Researcher: The target is an N-acetyltransferase from Echinimonadaceae.

Target sequence: MKIVRADLSHIDDLGELFDKYRQFYGQHGDLSTAKRFIRDRLWNEESVIFLVMSSSNQPAGFAQLYPTYSSVSMRRVWILNDVFIDPTYRASGYAKALLDKVVEFGGQSNALALKLAIAADNDAGKSLYESCGFSRISQFDHYTLRLDEGRIGK

Starting minibinder: MITDEERAYATRKGRHLELMIAYLQRLIRNGDGVSDAEIASYIAKYNAKRRRFAEFLRRLRRR

Co-folded model of the target and the binder:
Amino acid sequence: MKIVRADLSHIDDLGELFDKYRQFYGQHGDLSTAKRFIRDRLWNEESVIFLVMSSSNQPAGFAQLYPTYSSVSMRRVWILNDVFIDPTYRASGYAKALLDKVVEFGGQSNALALKLAIAADNDAGKSLYESCGFSRISQFDHYTLRLDEGRIGK
Amino acid sequence: MITDEERAYATRKGRHLELMIAYLQRLIRNGDGVSDAEIASYIAKYNAKRRRFAEFLRRLRRR
């Protein structure tokens, strides 16, 4: 397998993987929109994406990081927002290899931390991230206000 | 003096600008469902990035 930091030349492969990823989460497939989203993130340098290719040079998975900061520390922090391995390549060590590359990048970028959120019932994913050195933290509550379903009011 | 880190950054930015042009040329040739307004927006962002990169290189040369 080979893992590369993606650039604009990888939009087609990433678009296909991202479209599959979105469908895994219940979204309708739409390749052109998936490509546009990836294109805009890479075009504007708004994310860092790692792409894992199989030994037969097929796109097998990706990880996408969004930049943020710790204001108190005045340090870079990366949000590991998306991790996906095509089902065809699961149980082949691709996920761990991809995450090891992400951790290496975090260190090389002099970031304070990598942060992520994972579904509460995803025990396999939790175990994988812990094997990479992630620890669960619980000192913060997380709040969300939806803005796409109506006016903020009252 | 130009550090190894500054040189790597400049190389990465230069490559990104090259890929932006190559991708724009592909969009113009093939369409890919991208509107003229979207293409204009991509061009505008490319020009802004190119100008900032040129300014960065100019400041580096003066050091």

Modeller: Every structure and outcome here is a computed prediction, with no binding measurements behind it.

Researcher: The first candidate is Tyr23Leu/Leu24Thr, in the binder's first helix. Tyr23 lies against the target's Ile11, Arg39 and Trp43 and hydrogen-bonds to Arg39, while Leu24 touches Trp43. Does it attach better?

Modeller: No, it is predicted to attach far less well, and no reliable bound arrangement emerges. Losing a polar partner for the arginine or some cover for the tryptophan could each be responsible. The starting design remains the baseline.

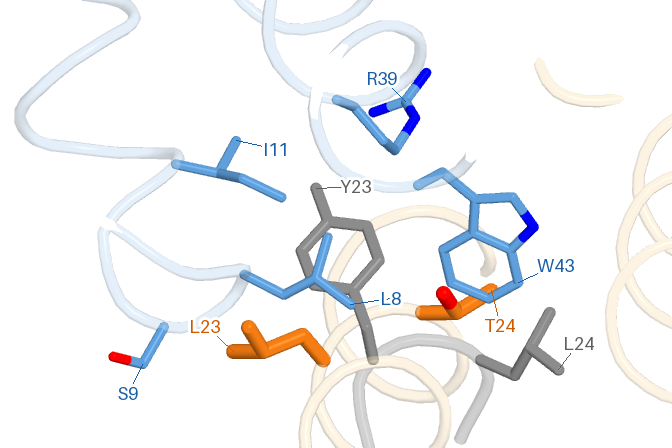
Tyr23Leu/Leu24Thr laid onto the starting pose near target Ile11, Arg39 and Trp43, with old side chains gray, new ones orange and target residues blue. Here and below, any dashes link polar atoms that lie close in one sampled model; the text goes by what most predictions agree on, which may be fewer bonds.

Researcher: Binder His16, in the same helix, touches the target's Leu8, Trp43 and Glu45 and hydrogen-bonds to the Trp43 backbone. Which way does affinity move with His16Tyr?

Modeller: Sharply downward in the prediction, which cannot place the binder with confidence. Tyrosine is probably too long to make the same hydrogen bond in that space.

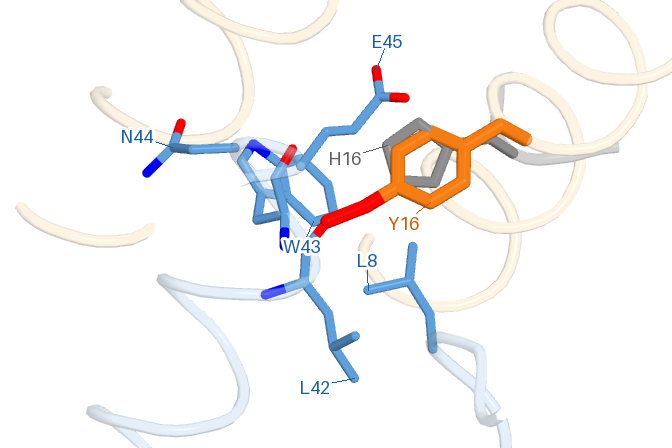
His16Tyr beside target Leu8, Trp43 and Glu45.

Researcher: Lys49, in the binder's second helix, forms a salt bridge with target Glu45. What is Lys49Gly likely to do to binding?

Modeller: Likely nothing, by the prediction. Glycine has no lasting target contact, so the bridge appears dispensable. The baseline stays.

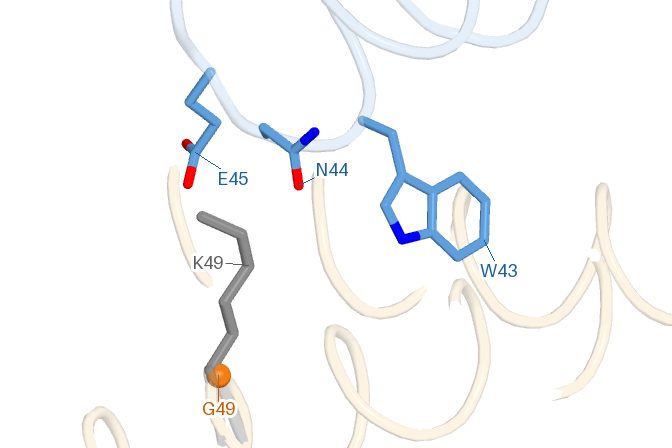
Lys49Gly near target Asn44 and Glu45.

Researcher: Neither Ile2, in the binder's opening loop, nor Glu18, in its first helix, steadily touches the target. What is the expected outcome of Ile2Val/Glu18Pro?

Modeller: Probably diminished binding. Both positions stay out of contact, but binder Tyr42 loses a backbone hydrogen bond with target Trp43. Proline may distort the helix, though its effect isn't separated from the valine's.

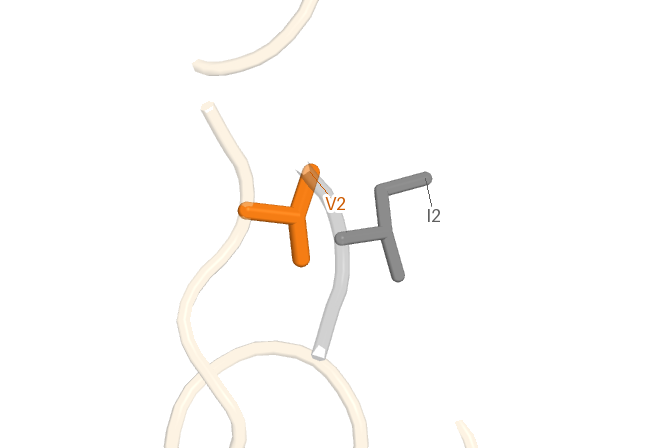
Ile2Val, with no target residue close enough to draw.

Researcher: What affinity change is expected for Tyr23Glu, replacing the ring that meets target Ile11, Arg39 and Trp43?

Modeller: A predicted increase, making this the new baseline. Glutamate still touches all three and turns the hydrogen bond to Arg39 into a salt bridge, the likely source of the gain. Binder Leu27 also settles against Arg39, although binder Arg26 moves near that like charge and loses its bridge to target Asp12.

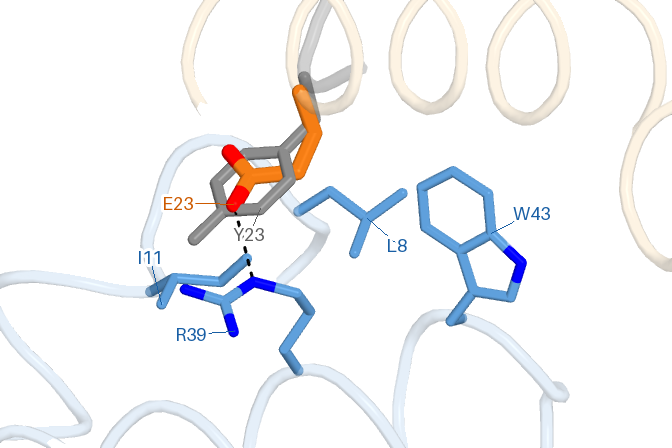
Tyr23Glu among target Ile11, Arg39 and Trp43.

Researcher: In the loop between the binder's helices, Gly31 has no steady contact and Val34 only grazes target Arg39. Does Gly31Pro/Val34Leu attach better?

Modeller: Yes, it is predicted to, and both substitutions join the baseline. Leu34 rests against target Arg36, while Pro31 stays out of contact. Binder Asp32 gains a hydrogen bond to target Ser32 and a salt bridge to target Lys35. Binder Arg26 regains target Asp12, though binder Glu38 loses its bridge to Arg36. A stiffer loop or leucine's longer reach could explain the gain.

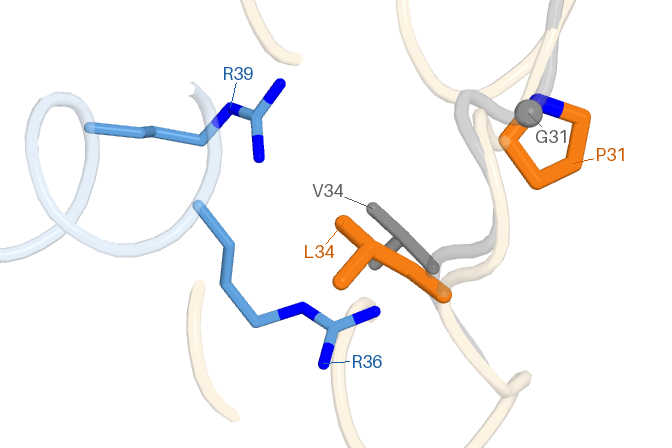
Gly31Pro/Val34Leu near target Arg36 and Arg39.

Researcher: Binder His16 now also hydrogen-bonds to target Glu45, and Leu19, a helical turn away, touches target Asp7 and Leu8. Where does affinity go with His16Tyr/Leu19Val?

Modeller: Steeply downward, as modelled. Val19 keeps both neighbors. Tyr16 hydrogen-bonds to the target backbone at Leu42 and Trp43, but loses the hydrogen bond to Glu45 and the snug fit against Leu8 and Trp43. Its earlier result alone makes tyrosine the likelier cause.

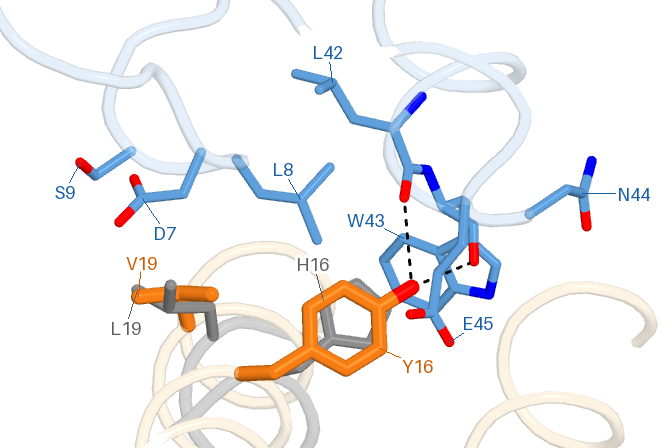
His16Tyr/Leu19Val near target Asp7, Leu8, Leu42, Trp43 and Glu45.

Researcher: Binder Met20 sits against target Leu8 and Trp43, and binder Glu23 pairs with target Arg39. What is Met20Leu/Glu23Leu likely to do?

Modeller: Likely diminish binding greatly, and the prediction finds no dependable placement. Leucine cannot pair with arginine, and its branched shape may fit less well than flexible methionine. Both candidates with Leu23 fare badly, but each carries a second substitution.

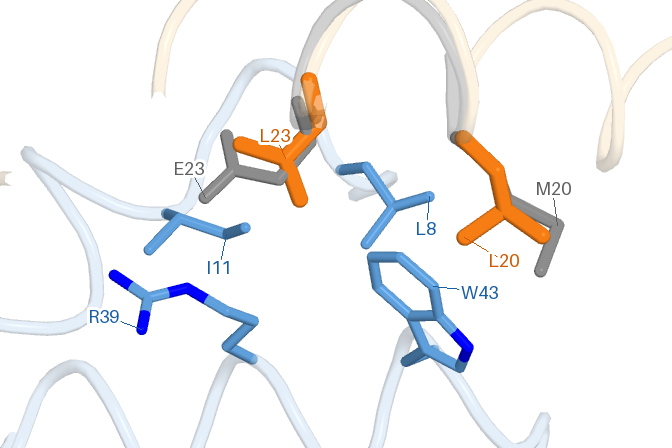
Met20Leu/Glu23Leu near target Leu8, Ile11, Arg39 and Trp43.

Researcher: What outcome is expected from Met20Val/Leu34Ile? These replace the binder residues against target Leu8 and Trp43, and against target Arg36.

Modeller: Probably weaker binding. Val20 keeps both partners, but Ile34 only brushes Arg36 and Arg39. Binder His16 slips off Leu8 and binder Lys45 off Trp43, while binder Lys49 reaches Trp43 instead. Side chains that branch close to the backbone may fit less well, though the two effects can't be told apart.

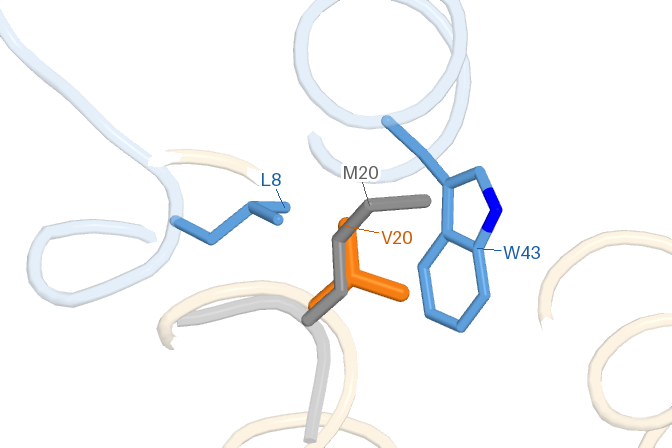
Met20Val beside target Leu8 and Trp43.

Researcher: What affinity change is expected for Leu19Phe, where the binder meets target Asp7 and Leu8?

Modeller: A decrease is predicted. Phenylalanine touches the same pair, but binder His16 loses Leu8, and binder Asp32 trades target Ser32 for a salt bridge with target Arg39. The bulkier ring may nudge the binder out of position.

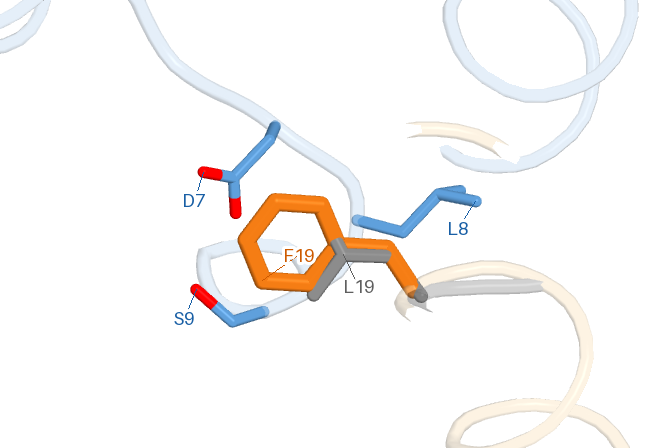
Leu19Phe beside target Asp7, Leu8 and Ser9.

Researcher: Tyr42, in the binder's second helix, lies against target Arg39 and Trp43 and hydrogen-bonds to target Asp40. Does Tyr42Arg attach better?

Modeller: No, much less well in the prediction. Arginine forms a salt bridge with Asp40 and still touches Trp43, but no longer lies against Arg39, and binder Lys45 loses Trp43. The new charge pair apparently cannot replace the ring's packing.

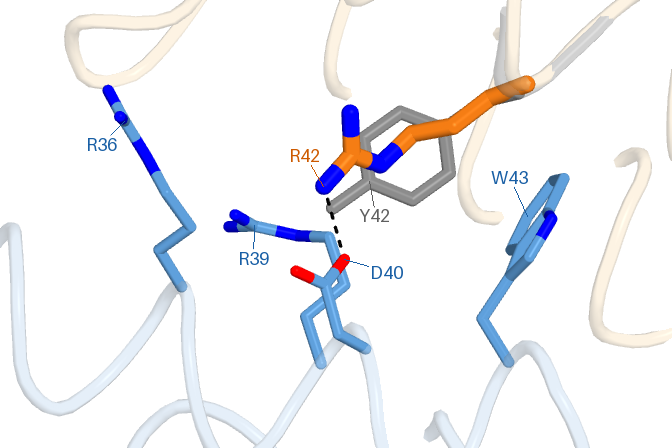
Tyr42Arg near target Arg39, Asp40 and Trp43.

Researcher: And which way does affinity move with Tyr42Phe, which removes just the hydroxyl that bonds to target Asp40?

Modeller: Downward in the model, though less than with arginine. The ring keeps target Arg39 and Trp43, but the hydrogen bond is gone, and binder Asp32 shifts toward the like charge of target Asp12. Together, these candidates suggest that both ring and hydroxyl contribute.

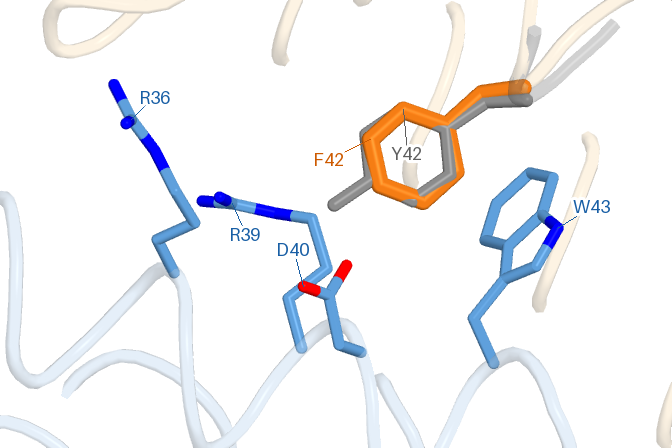
Tyr42Phe near target Arg39, Asp40 and Trp43.

Researcher: Binder Arg26 pairs with target Asp12, close to target Arg39. The binder's loop residue Asp32 holds target Ser32 and Lys35. What is Arg26Glu/Asp32Phe likely to do?

Modeller: Likely cut binding severely, as computed. Glu26 has no steady partner, and Phe32 merely skims Ser32 and Lys35. Both positions give up complementary charges, which plausibly explains the drop, though the share of each is unknown.

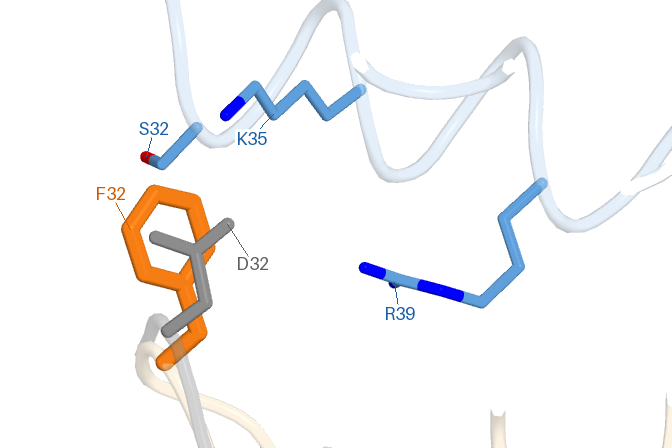
Asp32Phe near target Ser32, Lys35 and Arg39.

Researcher: What is the expected outcome of Asp32Leu alone, at that contact with target Ser32 and Lys35?

Modeller: Probably diminished binding. Leucine makes neither the hydrogen bond nor the salt bridge, and only grazes target Arg36 and Arg39. This polar patch seems to prefer an acidic partner.

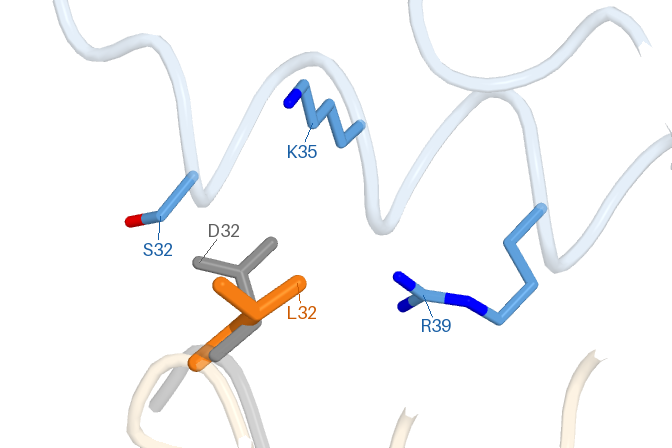
Asp32Leu near target Ser32, Lys35 and Arg39.

Researcher: Binder Arg26 and Lys49 form salt bridges with target Asp12 and Glu45, respectively. What affinity change is expected for Arg26Lys/Lys49Leu?

Modeller: None to speak of is predicted, so the baseline stays. Lys26 keeps the Asp12 bridge without crowding target Arg39, suggesting that either positive side chain serves. Leu49 has no lasting contact, echoing the glycine result.

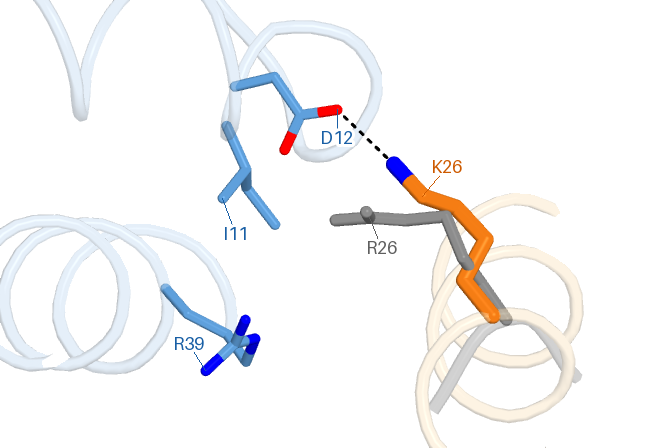
Arg26Lys near target Ile11, Asp12 and Arg39.

Researcher: Binder Glu23 touches target Ile11 and Trp43 and bridges to target Arg39. Does Glu23Tyr, restoring the original residue, attach better?

Modeller: No, it is predicted to attach less well. Tyrosine touches the same residues but offers Arg39 only a hydrogen bond. Binder Leu27 loses Arg39, and binder Asp32 loses target Ser32. This supports the value of a negative charge here, with the altered loop as well.

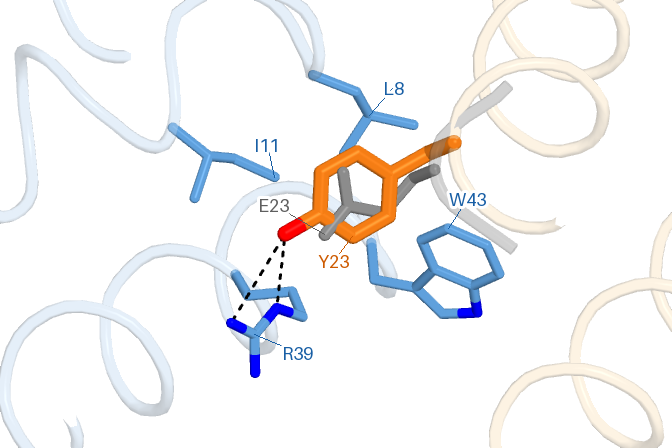
Glu23Tyr among target Ile11, Arg39 and Trp43.

Researcher: Which design is best overall?

Modeller: The one carrying Tyr23Glu/Gly31Pro/Val34Leu. It is predicted to bind far better than the starting design, with a confidently modelled interface.

Final minibinder: MITDEERAYATRKGRHLELMIAELQRLIRNPDGLSDAEIASYIAKYNAKRRRFAEFLRRLRRR

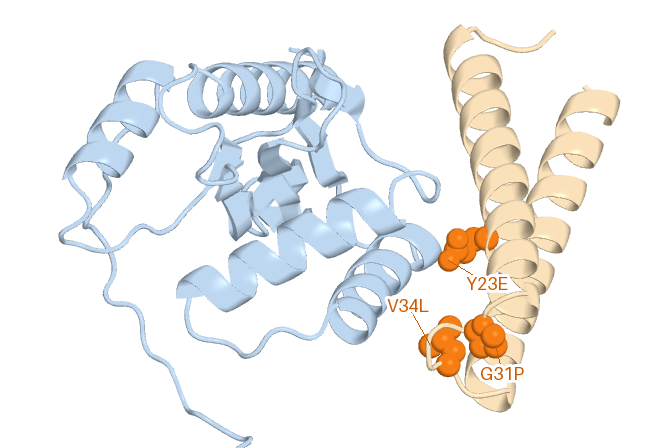
The final complex, with the target pale blue, the binder pale orange and the side chains that differ from the start as orange spheres.

Researcher: What does this target want from a binder?

Modeller: The predictions favor close cover of the target's Leu8 and Trp43, surrounded by matched polar partners. On the binder, that cover comes from histidine at 16 and the nonpolar Leu19, Met20 and Leu24, although the last two are never varied alone. Position 23 favors glutamate, facing target Arg39, and position 42 favors tyrosine, with its ring against target Arg39 and Trp43 and its hydroxyl at target Asp40.

The binder's loop does best with aspartate at 32, facing target Ser32 and Lys35, and with Pro31 and Leu34 as a pair. A positive residue at 26 seems to suit target Asp12, while position 49 is tolerant. The predictions argue against larger rings at 16 or 19, nonpolar residues at 32 and probably 23, trading the ring at 42 for a positive charge, and probably proline in the middle of the first helix.